Substitutions in a nanobody against nicotinamide-nucleotide amidase

The starting design was a nanobody of 125 residues, modelled against a strand, a loop and a neighbouring helix of nicotinamide-nucleotide amidase from Pseudomonadota. All structures and changes in binding were computed, not measured. Residues are numbered sequentially along each chain, not by an antibody scheme.

Target sequence: MADDALIALAAEVGASLKQRGWMLALAESCTGGGIAEAITAVPGSSAWFDRGFVTYSNASKIDMLGVQSETLDAHGAVSREVVLQMAQGALRNSQAQVSIAVSGIAGPDGGTPEKPVGTVWLAWAVEDGEMLSECHRFDGSRREVRYQSALVALERLLAVLR

Starting design: DVQLVESGGGLVNPGGSLRLSCAASGRTSSTYFMGWFRQAPGKEREFVVAISRRGRIRDAVSLEGRFTISRDNAKNTVYLQINSLRPEDTAVYYCASFLLIVDPGGRIGPENAYWGQGTLVTVSS

Folding the sequences together gives this model.
Amino acid sequence: MADDALIALAAEVGASLKQRGWMLALAESCTGGGIAEAITAVPGSSAWFDRGFVTYSNASKIDMLGVQSETLDAHGAVSREVVLQMAQGALRNSQAQVSIAVSGIAGPDGGTPEKPVGTVWLAWAVEDGEMLSECHRFDGSRREVRYQSALVALERLLAVLR
Amino acid sequence: DVQLVESGGGLVNPGGSLRLSCAASGRTSSTYFMGWFRQAPGKEREFVVAISRRGRIRDAVSLEGRFTISRDNAKNTVYLQINSLRPEDTAVYYCASFLLIVDPGGRIGPENAYWGQGTLVTVSS
């Protein structure tokens, strides 16, 4: 599933993390483990990748990452507020110094006028550092939305690490 | 719960200096940054400066280096030295403990913030 471009980007991220002595943790929802797949396709990734949480249900976001039920009720799982909590939860529940969280609507169904299909929230968090979040509206099929999400997740992380 | 107590505010002449202190107590492990926001009468609260547990500093670019923050982790206290005070610096200064978020426009905002009661700084004209 991971292609050469995604694996090459993961390798760049890994080199940067290794230089810092940092580990990465992931909180994936709509991408279903696709980011972890790209990362683990890079030989030697155990030196810089700690773990991934695939928190596909709201219950798992609460149980595994400590996302607040009130936040899910108020904003929905595909929201700035939830994805920030997912990123912090991934840091708290891992050995990582940096995390990525992704929550979105890959389609073909599940969209609303306010959050159409292709809406994906991402967050990046650094231990003892800043957090970032972005909202994207990706075009294409379910597969294409998931792929674009993985690219953005790794591209932005690489920028954070520079 | 985290409790934050500011001190050091007061009335100063333009060009003067003040040192603000903020002591935190309670469980601070859920946040990385401590720092200062300020709110002038009739205006929105704005970010001034913050420092992480390991000493990473983020400040508002418009402050021109007049604000210097430091942190004493043993005392769970941050200090803000304000130099070359101007009338536009008049505000209530709030200490906060928070997760620092940078939006796509580069603006800094707090998440999961605990706030102090505020300390008034007045710069006379």

In CDR1, Tyr32 and Phe33 rested on the target's Glu127–Gly129 segment. In CDR2, Ser52, Arg53 and Arg54 hydrogen-bonded to the target's Asp128, while Arg54 and Arg58 formed salt bridges with its Glu127 and Glu130, respectively. CDR3 paired backbone to backbone with the target's Met131 through Leu100 and Val102, and reached the helix through Leu99, Ile101 and Glu111.

The first candidate combined Leu100Ile and Glu111Trp, and computed binding went up. Ile100 kept leucine's contact with the target's Glu130 and its backbone bond to Met131. Position 111 traded a salt bridge with the target's Arg80 for packing against Leu84, Gln85 and Met131. The indole may have covered this partly nonpolar patch well, although neither substitution was tested alone. This became the working design.

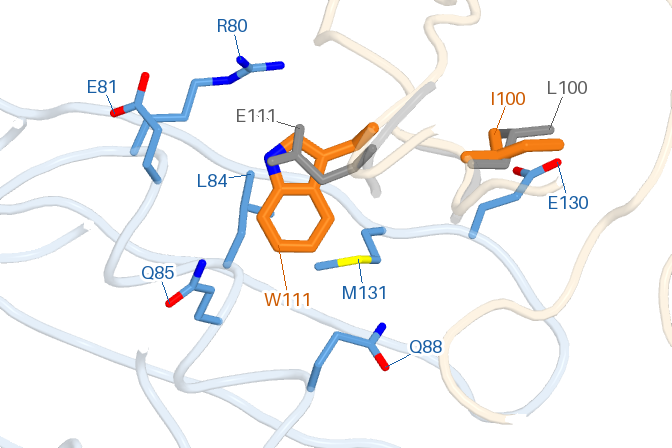
Leu100Ile and Glu111Trp near the target's Arg80, Leu84, Glu130 and Met131, with old side chains gray, new ones orange and target residues blue. Dashes in these pictures mark polar contacts in a single prediction; the text follows the consensus of the predictions, so the two can differ.

Phe33Leu with Trp111Ala produced a large predicted loss, and the candidate could not be placed reliably. Phe33 had lain against the target's Gly129, and Trp111 against Leu84, Gln85 and Met131. Shrinking both side chains probably removed packing from separate parts of the interface.

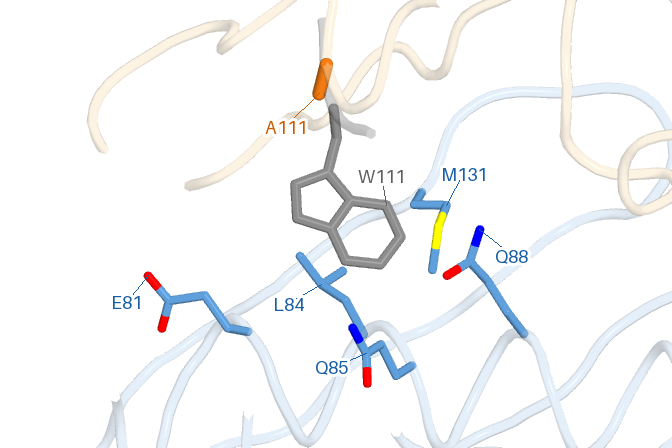
Trp111Ala beside the target's Leu84, Gln85 and Met131.

With Arg54Ser and Ile100Thr, the modelled interaction became much weaker and its geometry uncertain. Serine could not replace the charge that Arg54 had paired with the target's Glu127, and threonine offered less nonpolar surface to Glu130 than isoleucine. Either change could have been responsible.

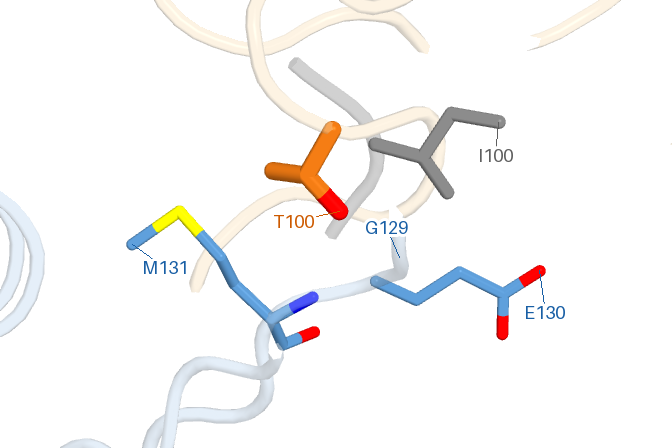
Ile100Thr, laid onto the working design's pose, near the target's Glu130 and Met131.

Ser52Gly and Arg53Gly together decreased predicted affinity. Position 52 lost its hydrogen bond to the target's Asp128 and only grazed it, whereas Gly53 kept the backbone bond made by arginine. The binder's Gly55 and Arg56 gained backbone bonds to Asp128, but these apparently did not offset the missing hydroxyl or the added loop flexibility.

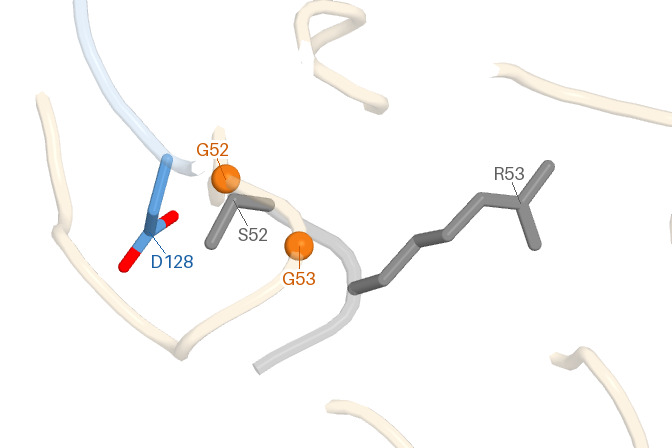
Ser52Gly and Arg53Gly around the target's Asp128.

When Phe33Leu was made alone, computed binding fell sharply. Leucine still touched the target's Gly129, but the binder's Arg53 lost its backbone bond to Asp128. A flat ring may fit the exposed backbone of a glycine better than a branched chain, and may also help position CDR2.

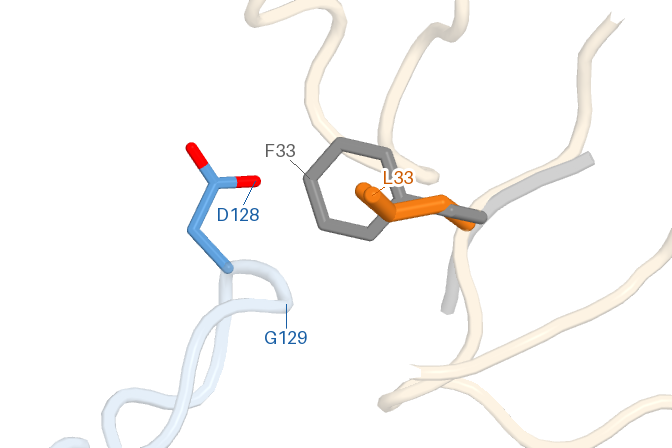
Phe33Leu beside the target's Asp128 and Gly129.

The pair Ile101Tyr and Trp111Met gave a large predicted loss. Tyr101 kept isoleucine's contacts with the target's Leu84 and Met131 and also reached Arg80, while Met111 retained Leu84 but lost Gln85 and Met131. The nanobody shifted on the target, suggesting that the redistributed bulk fitted the helix poorly.

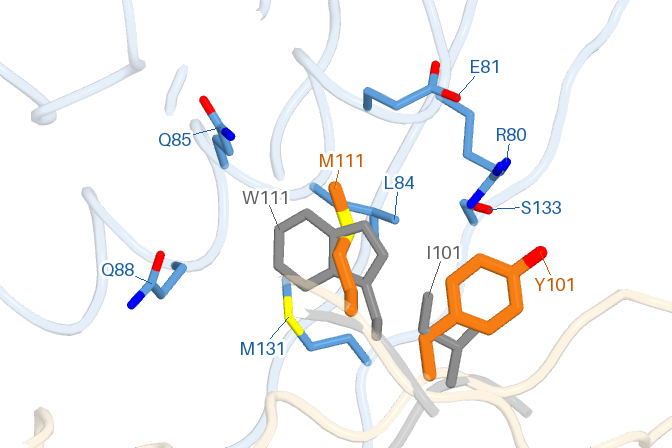
Ile101Tyr and Trp111Met near the target's Arg80, Leu84 and Met131.

Predicted affinity dropped steeply with Phe33Gly, and no dependable binding mode emerged. Glycine left no side chain to cover the target's Gly129. Together with the leucine result, this pointed to a need for the phenyl ring.

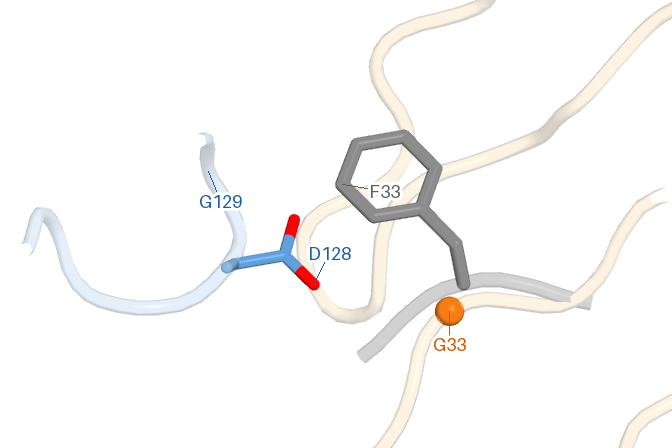
Phe33Gly, laid onto the working design's pose, near the target's Asp128 and Gly129.

Leu99Gln made the modelled interaction stronger. Leucine had merely packed against the target's Gln88 and Met131, whereas glutamine hydrogen-bonded to Gln88 and still touched Met131. Its amide probably suited this polar edge of the helix better. The candidate became the working design. In its model, the binder's Ser30 contacted the target's Glu127 and Asp128, Arg107 paired with Glu130, and Trp111 lay on Arg80, Glu81 and Leu84, while Arg54 lacked its Glu127 salt bridge.

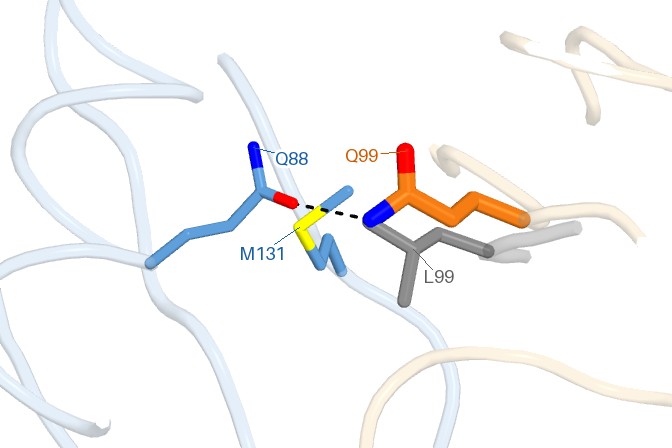
Leu99Gln beside the target's Gln88 and Met131.

Combining Ser30Pro with Arg54Ile sent computed binding far down. Pro30 preserved serine's contacts, but Ile54 only leaned on the target's Asp128, without arginine's backbone bond. The binder's Ser52 and Arg53 also lost their bonds to Asp128, and Trp111 left Arg80. A nonpolar side chain may have disturbed CDR2 at this acidic loop, though proline's rigidity could have contributed.

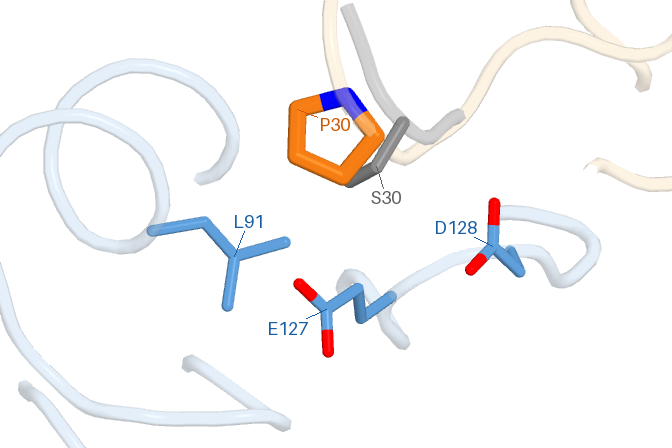
Ser30Pro near the target's Leu91, Glu127 and Asp128.

A candidate carrying Phe33Tyr and Ile100Ser showed a large predicted loss and could not be positioned with confidence. Phe33 had packed against the target's Gly129 and Glu130, and Ile100 against Glu130. An added ring hydroxyl might have crowded this contact, or serine might have left it too sparsely packed.

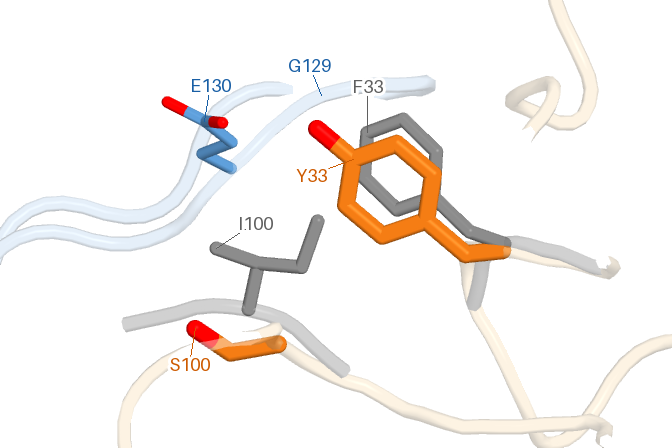
Phe33Tyr and Ile100Ser, laid onto the working design's pose, near the target's Gly129 and Glu130.

Val102Tyr with Arg107His greatly weakened the modelled interaction. Tyr102 gained a hydrogen bond to the target's Glu130 and kept the backbone bond to Met131, but lost valine's pairing with Ser133. His107 made no lasting contact where arginine had formed a salt bridge with Glu130. The new bond was apparently poor compensation for shorter strand pairing and a lost charge.

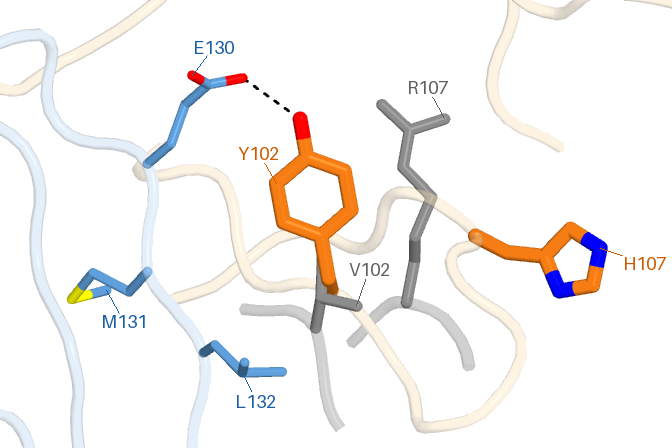
Val102Tyr and Arg107His near the target's Glu130, Met131 and Leu132.

For Arg58Tyr with Trp111Asp, predicted affinity decreased greatly, and the model gave no trustworthy placement. Tyrosine could not reproduce the salt bridge from Arg58 to the target's Glu130. Aspartate removed the ring that had covered Arg80, Glu81 and Leu84, and may have been repelled by Glu81.

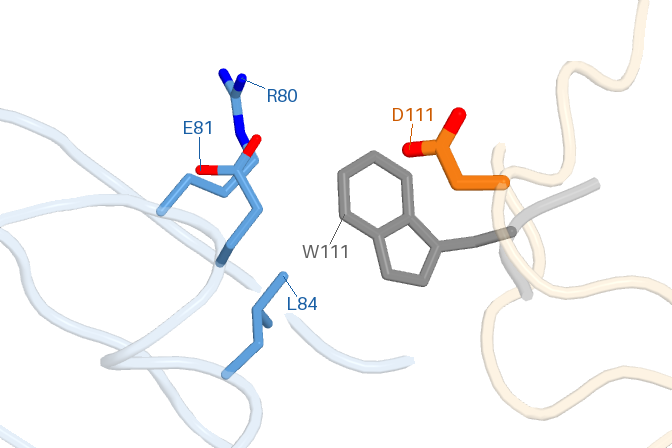
Trp111Asp, laid onto the working design's pose, near the target's Arg80, Glu81 and Leu84.

Phe33Thr and Ser52Met together lowered computed binding by a wide margin, leaving the pose in doubt. Threonine lacked the ring that had covered the target's Gly129 and Glu130. Methionine replaced the small hydroxyl bonded to Asp128 with a longer, nonpolar chain that may not have fitted.

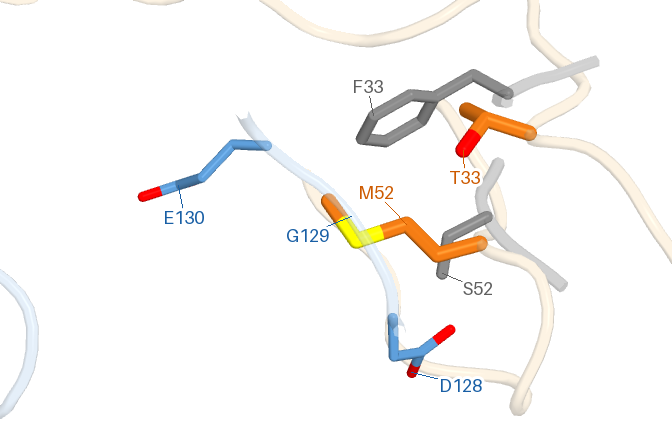
Phe33Thr and Ser52Met near the target's Asp128, Gly129 and Glu130.

Ser30Thr with Arg54Glu brought a large predicted loss, with no reliable pose. Both original residues had bonded to the target's Asp128 through the backbone. Threonine was a mild change, but glutamate put a negative charge beside the target's Glu127 and Asp128, making repulsion a plausible cause.

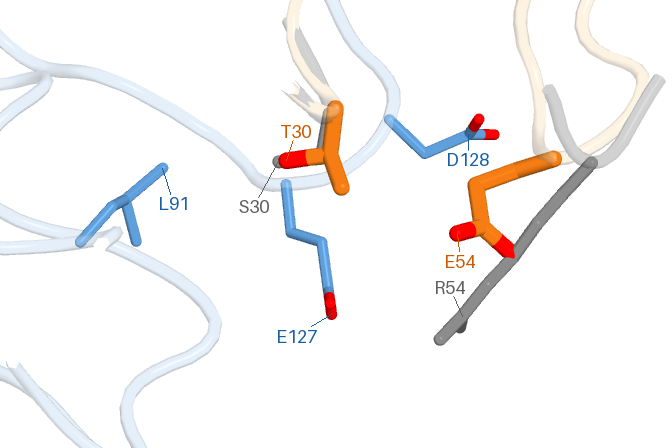
Ser30Thr and Arg54Glu, laid onto the working design's pose, near the target's Glu127 and Asp128.

With Arg53Lys and Arg58Tyr, predicted affinity increased. Lys53 kept arginine's backbone bond to the target's Asp128, while Tyr58 gave up the Glu130 salt bridge and made no stable target contact. These contacts did not explain the gain. They did suggest that the bridge was dispensable, and that Trp111Asp was the likelier cause of the earlier loss involving Arg58Tyr. This became the working design.

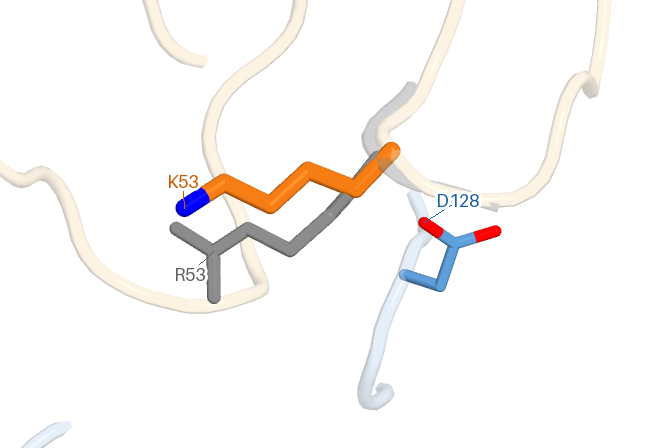
Arg53Lys beside the target's Asp128.

Ile100Asp made the modelled interaction far weaker, and no convincing complex was obtained. Isoleucine had packed on the target's Glu130 while bonding to the backbone of Met131. Aspartate probably repelled Glu130 and favored strand pairing less, in line with the losses in candidates carrying threonine or serine here.

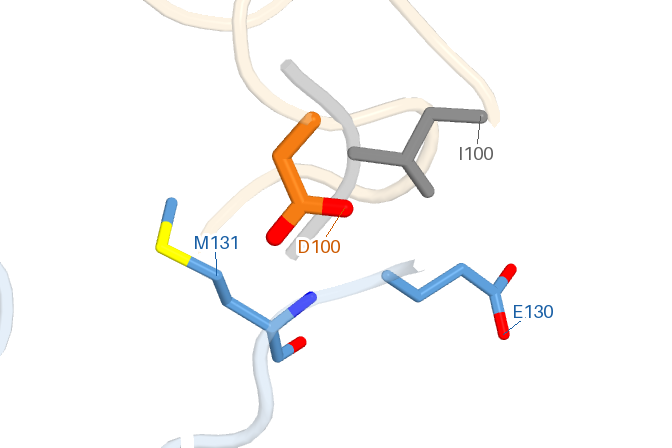
Ile100Asp, laid onto the working design's pose, near the target's Glu130 and Met131.

The best design overall carried Arg53Lys, Arg58Tyr, Leu99Gln, Leu100Ile and Glu111Trp. Its computed binding was far stronger than that of the starting design, and its interface was predicted with confidence.

Final design: DVQLVESGGGLVNPGGSLRLSCAASGRTSSTYFMGWFRQAPGKEREFVVAISKRGRIYDAVSLEGRFTISRDNAKNTVYLQINSLRPEDTAVYYCASFQIIVDPGGRIGPWNAYWGQGTLVTVSS

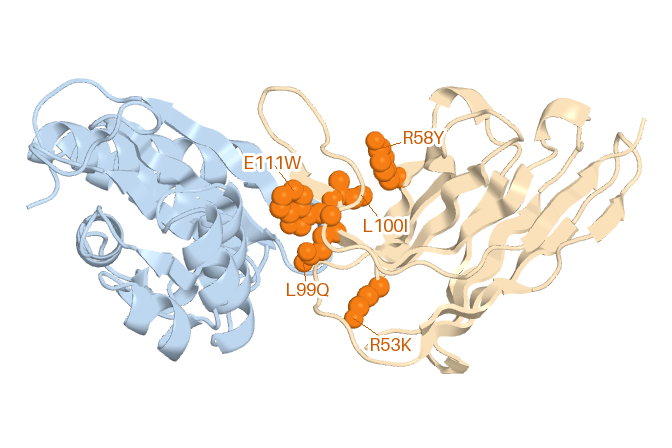
The whole final complex, with the target pale blue, the binder pale orange and side chains that differ from the start as orange spheres.

The predictions favored a CDR3 that paired with the target's Met131 and Ser133 backbone through nonpolar, branched residues, namely Ile100 and Val102, with Ile101 against the target's Leu84. At the helix, they favored an amide at binder position 99 for Gln88 and a large aromatic at 111. At the target's Glu127–Glu130 segment, they favored Phe33 over Gly129, a small hydroxyl at 52, backbone bonds to Asp128, and positive side chains at 54 and 107.

The changes most clearly disfavored were leucine or glycine at 33 and aspartate at 100, each tested alone. Paired substitutions also argued, less directly, against other polar residues at 100, an acid at 54, smaller side chains at 111 and tyrosine at 101 or 102. Not every salt bridge needed preserving, since predicted binding improved in candidates that lost those at 58 and 111.